Engineer: The target is a GyrI-like domain-containing protein from Apibacter.

Target sequence: MKNLETIQEFSIIGISVRTNNTDNNASVDLGVLWERFYLENIRNQITNRISEDIYCVYTDYASDYKGEYTAIIGYKVDSIDFIPDGMTSCSISQGNFLKYNLKGNIASVASVWQKIWAEDSVLNREYSADFDVYKSISTDIDHIDMDVFVAVSLR

Starting nanobody: QVQLVESGGRLVQTGGSLRLSCAASGDTSGVFAYGWFRQAPGKEREFVAAIFVYLGGTYYADSVAGRFTISRDNAKNTVALQMNSLKPEDTAIYYCAASEFGPHLEAYDYWGQGTQVTVSS

Predicted structure:
Amino acid sequence: MKNLETIQEFSIIGISVRTNNTDNNASVDLGVLWERFYLENIRNQITNRISEDIYCVYTDYASDYKGEYTAIIGYKVDSIDFIPDGMTSCSISQGNFLKYNLKGNIASVASVWQKIWAEDSVLNREYSADFDVYKSISTDIDHIDMDVFVAVSLR
Amino acid sequence: QVQLVESGGRLVQTGGSLRLSCAASGDTSGVFAYGWFRQAPGKEREFVAAIFVYLGGTYYADSVAGRFTISRDNAKNTVALQMNSLKPEDTAIYYCAASEFGPHLEAYDYWGQGTQVTVSS
Repeated sequence: MKNLETIQEFSIIGISVRTNNTDNNASVDLGVLWERFYLENIRNQITNRISEDIYCVYTDYASDYKGEYTAIIGYKVDSIDFIPDGMTSCSISQGNFLKYNLKGNIASVASVWQKIWAEDSVLNREYSADFDVYKSISTDIDHIDMDVFVAVSLR
Repeated sequence: QVQLVESGGRLVQTGGSLRLSCAASGDTSGVFAYGWFRQAPGKEREFVAAIFVYLGGTYYADSVAGRFTISRDNAKNTVALQMNSLKPEDTAIYYCAASEFGPHLEAYDYWGQGTQVTVSS
């Protein structure tokens, strides 16, 4: 199920990688980035979090989904005045997003993104920034509870 | 689906050593991490150790750091837990677990049936 929402400006701080969706590049690069997230205890290094939800932001698109982009895994913050060594920030401007609510495993996440790519020609995507939100308050340890947000232009 | 079968749990004396093994089968191509958890009677299940698939990094609970070692044999698709300097407090059912997704270290998708470790005084 998808819904159109206006999302207010916000910022994240996190760790990043430059990747692309050809071959298995994104799967490997994001897998490594998630391992770093745990091993480097990124949560504790970002002390000005305003939410415990984990954000994965896709930004700096070279073109559309077929080109290079930057992925950032981190937390929503109240300021980007201080950025820990080895981290970056991203500010997402106020805009219109299609929201896909998702409960399931990792295969469900990939399926949602494959659907978004298949519909690219009709979704009117801005390619400004898109993001996944992994909710921290899930009581169902057998399932991921997350939202996918895709930036779109109103026609 | 991933299936996990633990083995190696038994009675050992305080100060002793024990090696647990976990055989993983099925479609493991999506597994991000393997872990060991334990549960003592009347207590909540607690994290013991994890090993990540891509970088091979390991992570340990403070209570076992320096005494336990997690390792993985990719060729045999097995995960091991070497337990040294065992204490009565280590008495528990030990569970092997696998996760297909990394954001929640405590949210593992697949679990074994467990193997009992008992450390006598």

Analyst: All structures and outcomes here are computed predictions, with no binding measurements behind them.

Engineer: Numbering sequentially along each chain, what does tyrosine in place of Gly102, in the binder's CDR3, do?

Analyst: It ranks better and becomes the template, the design that later mutations build on. Glycine only grazes the target's Trp34 and Tyr38. Tyrosine rests against target Gly31 and Trp34 and makes a backbone hydrogen bond to Tyr38, while binder Phe101 gains target Met146. The ring probably fills vacant space beside the helix.

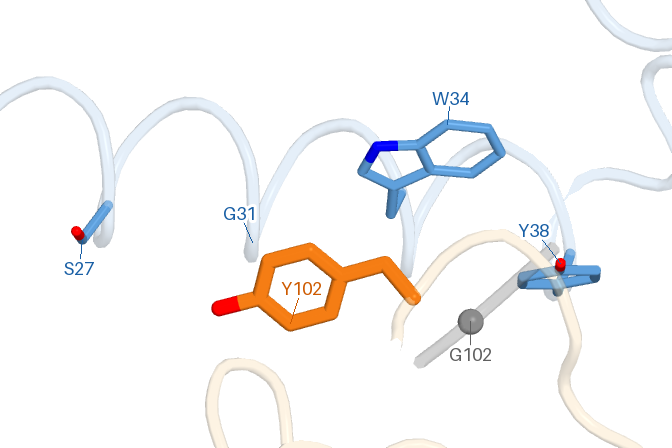
Tyrosine (orange) in place of Gly102 (gray), with target Gly31, Trp34 and Tyr38 in blue. Here and below, any dashes link polar atoms that lie close in one sampled model; the discussion ignores those that don't recur across predictions.

Engineer: What about serine in place of Gly57 in CDR2, with phenylalanine in place of Ala107 in CDR3?

Analyst: The pair ranks far better, and both join the template. Where glycine skimmed target Leu39, serine packs against Leu39 and Glu35, hydrogen bonding to that glutamate through backbone and side chain. Phenylalanine lies against target Ile141 and Asp142, whereas alanine hardly reached Ile141. The pose shifts: binder Gly56 replaces Val53 in bonding to Glu35, and binder Phe52 leaves target Tyr38 and Leu39. A hydroxyl suits a carboxylate and a ring suits isoleucine, but neither mutation can be credited alone.

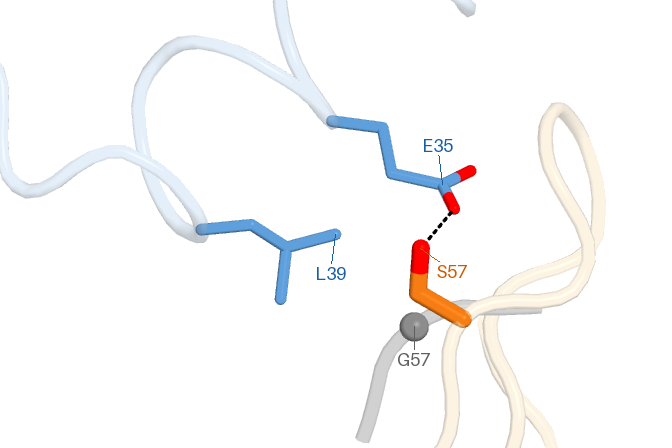
Serine in place of Gly57, with target Glu35 and Leu39.

Engineer: And tryptophan in place of Pro103, in CDR3?

Analyst: That ranks better and is carried forward. Proline touched target Trp34 and Tyr134, with a backbone hydrogen bond to Tyr38. Tryptophan gives up that bond but extends the packing to target Asn105, Ile106, Val109 and Met146, apparently filling a largely hydrophobic hollow. The pose moves again, and binder Glu100 now hydrogen bonds to Asn105 and pairs backbones with Ile106. Binder Phe101 loses Trp34 and Ile106, and Ser57 loses target Leu39.

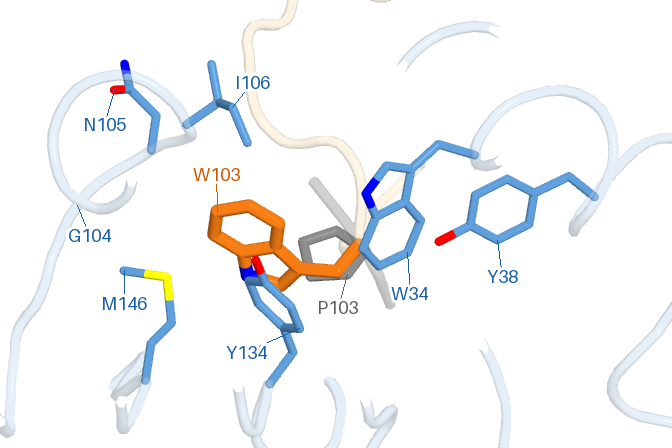
Tryptophan in place of Pro103, with target Trp34, Asn105, Ile106, Tyr134 and Met146.

Engineer: How does serine in place of Asp109, further along CDR3, fare?

Analyst: It ranks far worse, so the template stands. Aspartate hydrogen bonds to target Asn105, while serine merely brushes target Ile141. Added packing elsewhere, including binder Trp103 and Phe107 against target Ile144, doesn't compensate. The carboxylate seems a valuable partner for the asparagine's amide.

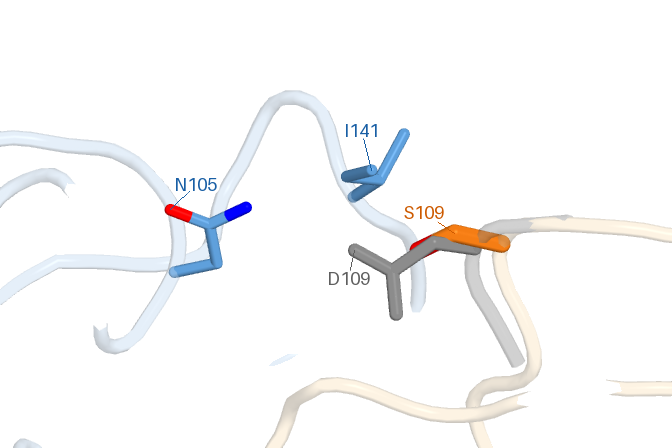
Serine in place of Asp109, with target Asn105 and Ile141.

Engineer: This round has aspartate in place of Tyr54 in CDR2 and proline in place of Glu100 in CDR3. What happens?

Analyst: The design ranks far worse, with no reliable placement on the target. In the template, Tyr54 covers target Gly31 and Val32, and Glu100 bonds to target Asn105 and Ile106. Aspartate would bring charge to a nonpolar patch, and proline lacks a backbone amide hydrogen. Either could be responsible.

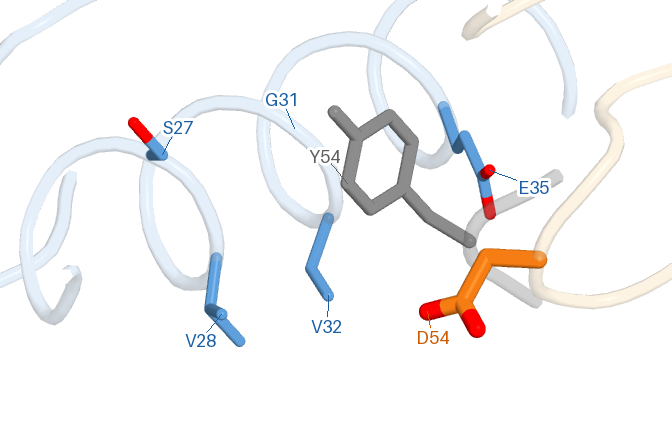
Aspartate in place of Tyr54, with target Gly31, Val32 and Glu35.

Engineer: What about proline in place of Phe101, in CDR3?

Analyst: This ranks far worse, and the prediction cannot settle on a pose. Phenylalanine sits against target Gly104, Asn105 and Ile144. Proline removes that ring and may also bend the backbone beside binder Glu100.

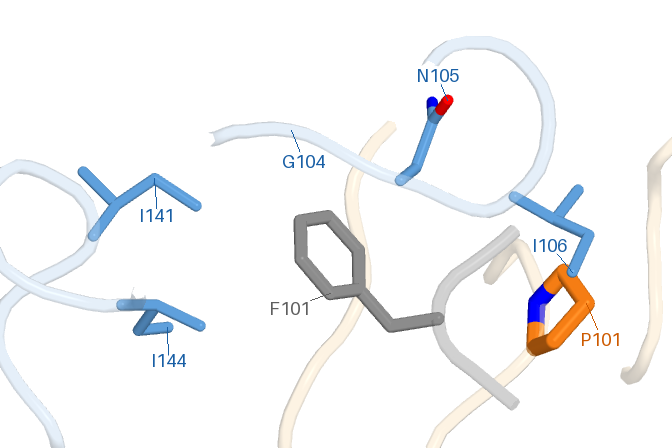
Proline in place of Phe101, laid onto the template's pose, with target Gly104, Asn105 and Ile144.

Engineer: And glycine in place of both Trp103 and Glu106, in CDR3?

Analyst: Together they rank far worse. Tryptophan's broad packing dwindles to faint contact with target Trp34, Tyr38, Ile54 and Tyr134, and binder Glu100 and Phe101 stop packing against target Asn105. Binder position 106 has no stable contact before or after, so the emptied hollow is the likelier cause, though a looser loop could contribute.

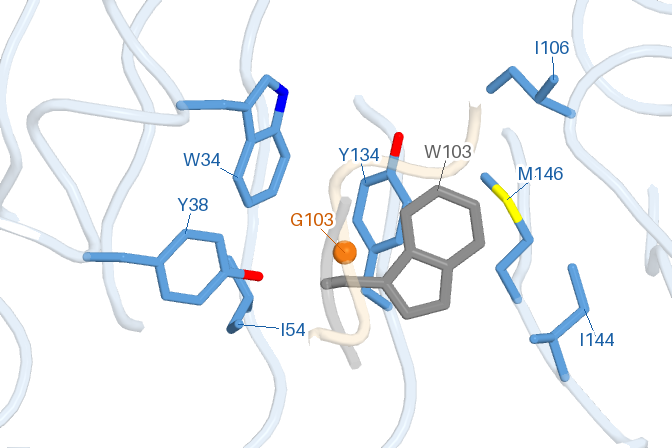
Glycine in place of Trp103, with target Trp34, Tyr38, Ile54 and Tyr134.

Engineer: What comes of aspartate in place of Tyr59, in CDR2?

Analyst: The ranking is about level, and the template keeps tyrosine. Its ring only skims target Tyr38 and Leu39, and aspartate makes no lasting contact, so there was probably little to lose.

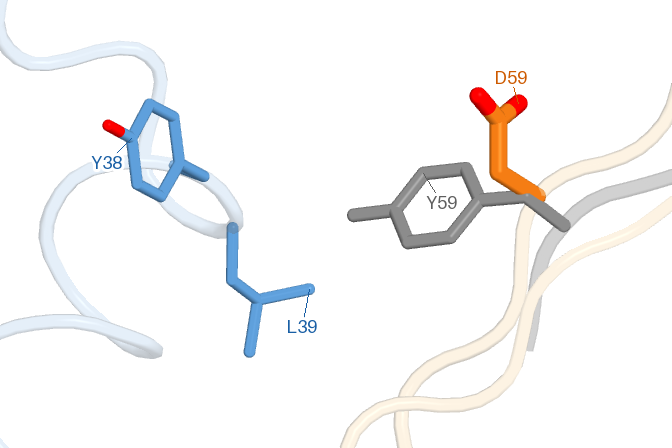
Aspartate in place of Tyr59, with target Tyr38 and Leu39.

Engineer: How about glutamine in place of the binder's Tyr54?

Analyst: It ranks far worse than the template. Glutamine still touches target Gly31 and Val32 and keeps the backbone hydrogen bond to Glu35, even packing against it. However, binder Gly56 and Ser57 lose their backbone bonds to that glutamate. The ring may help seat the whole CDR2 turn.

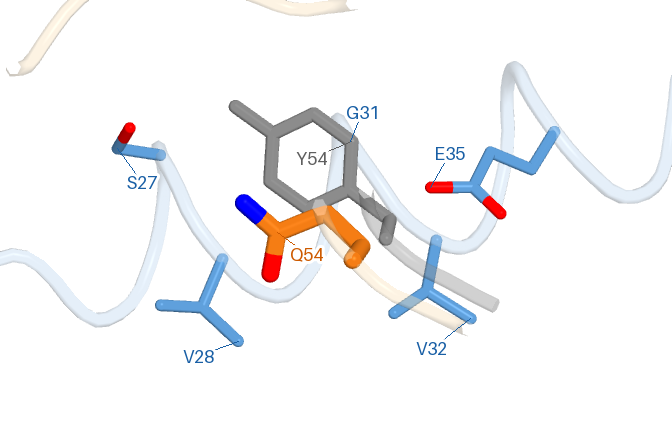
Glutamine in place of Tyr54, with target Gly31, Val32 and Glu35.

Engineer: And threonine in place of that same Tyr54?

Analyst: Threonine also ranks far worse. It retains tyrosine's contacts and adds a hydrogen bond to target Glu35, yet binder Gly56 and Ser57 lose theirs. As with glutamine, a smaller polar residue appears to keep its own contacts while unsettling its neighbours.

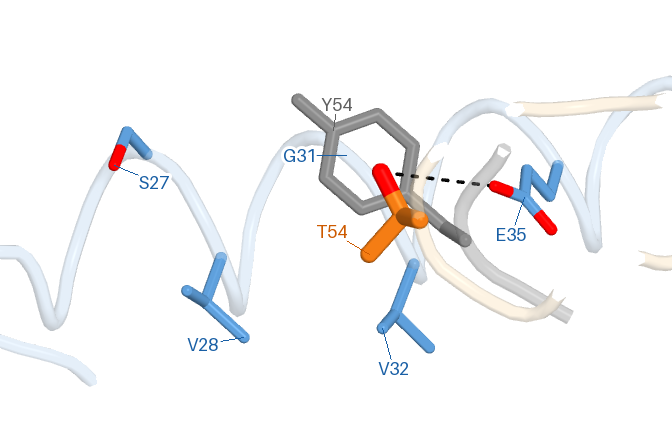
Threonine in place of Tyr54, with target Gly31, Val32 and Glu35.

Engineer: What does a round with tryptophan in place of Phe101 and threonine in place of Asp109, both in CDR3, give?

Analyst: A design that ranks far worse. Tryptophan meets target Gly104, Asn105 and Ile144 just as phenylalanine does, but threonine drops aspartate's hydrogen bond to Asn105. That echoes serine at binder position 109 and points toward the lost bond, without clearing the bulkier ring.

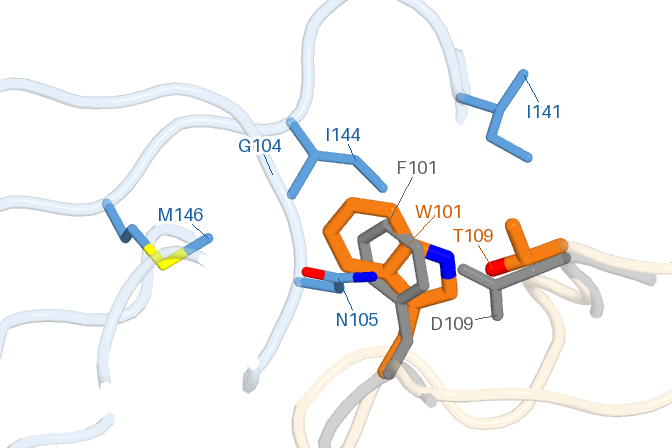
Tryptophan in place of Phe101 and threonine in place of Asp109, with target Gly104, Asn105 and Ile144.

Engineer: What about valine in place of His104, in CDR3?

Analyst: It ranks about the same, and histidine stays. Both lean on target Ile144, and valine also reaches target Ile137. Valine suits those nonpolar neighbours, but the added contact brings no clear gain.

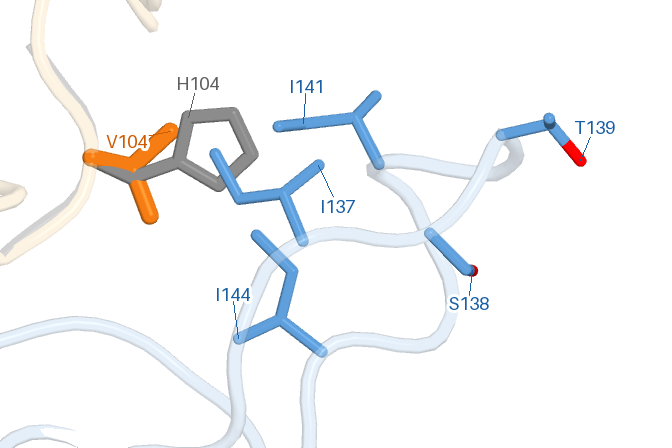
Valine in place of His104, with target Ile137 and Ile144.

Engineer: And tyrosine in place of Leu55, in CDR2?

Analyst: That one ranks worse. Tyrosine preserves leucine's contacts with target Val32 and Glu35 and adds Arg36 and Leu39, while binder His104 loses target Ile144. The contacts don't clearly explain the decline.

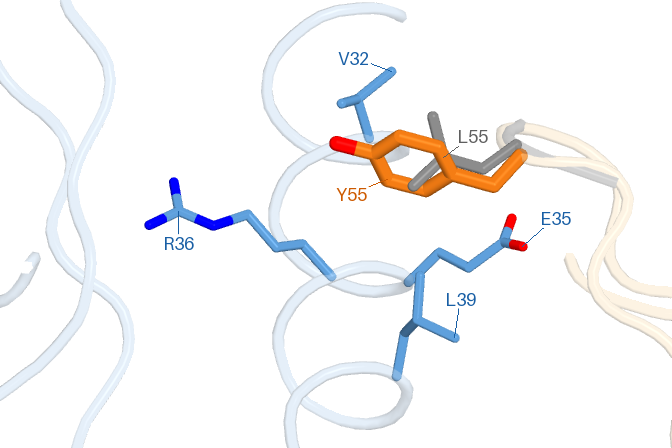
Tyrosine in place of Leu55, with target Val32, Glu35, Arg36 and Leu39.

Engineer: How does serine in place of Phe52, in CDR2, do?

Analyst: It ranks far worse and yields no trustworthy pose. Phenylalanine packs only against target Glu35, but that is the residue CDR2 gathers around. The ring may shelter those hydrogen bonds or brace the loop, which little serine would struggle to do.

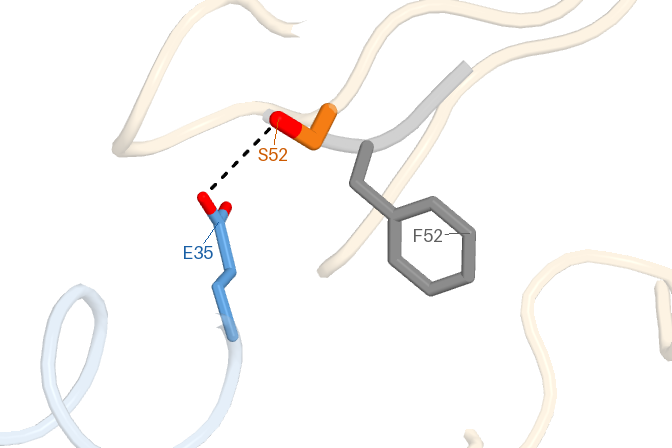
Serine in place of Phe52, with target Glu35.

Engineer: What about tyrosine in place of both Phe32 in CDR1 and Trp103 in CDR3?

Analyst: The combination ranks far worse. Binder Tyr32 keeps target Trp34 and Glu35 and hydrogen bonds to the latter's backbone, but loses Tyr38. Binder Tyr103 keeps target Trp34 and Tyr134 and gains Ile144 and a backbone bond to Tyr38, yet lets go of Asn105, Ile106, Val109 and Met146. Binder Glu100 also loses its backbone pairing with Ile106. The smaller ring may underfill the hollow, though the two mutations can't be separated.

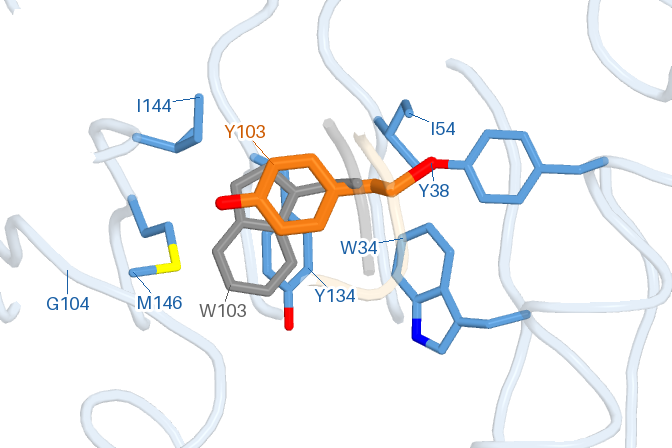
Tyrosine in place of Trp103, with target Trp34, Tyr38, Tyr134 and Ile144.

Engineer: Which design comes out on top?

Analyst: The template from the third round, carrying Ser57, Tyr102, Trp103 and Phe107. It ranks far better than the start, and its interface is predicted with confidence.

Final sequence: QVQLVESGGRLVQTGGSLRLSCAASGDTSGVFAYGWFRQAPGKEREFVAAIFVYLGSTYYADSVAGRFTISRDNAKNTVALQMNSLKPEDTAIYYCAASEFYWHLEFYDYWGQGTQVTVSS

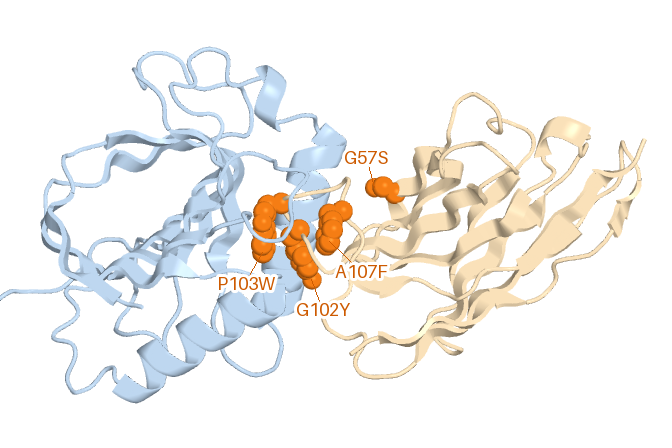
The final complex, with the target pale blue, the binder pale orange and side chains that differ from the start as orange spheres.

Engineer: So what does this target want from a binder?

Analyst: The predictions favor a CDR2 wrapped around target Glu35, with backbone hydrogen bonds from binder positions 54 to 57 and a small hydroxyl at 57. They prefer aromatic rings at 52 and 54, and leucine over tyrosine at 55. Binder Phe32 lies against the same helix.

In CDR3, they favor tyrosine at 102 against target Trp34, and tryptophan at 103 reaching target Ile106, Val109, Tyr134 and Met146. Binder Phe101 and Phe107 cover target Ile144 and Ile141, while the acidic Glu100 and Asp109 hydrogen bond to target Asn105. Binder positions 59 and 104 each tolerate the one replacement tried.

The predictions argue against smaller polar residues at binder positions 52 and 54, proline at 101 and giving up aspartate at 109. Shrinking Trp103 and placing proline at 100 also look unfavorable, although those mutations appear only in pairs.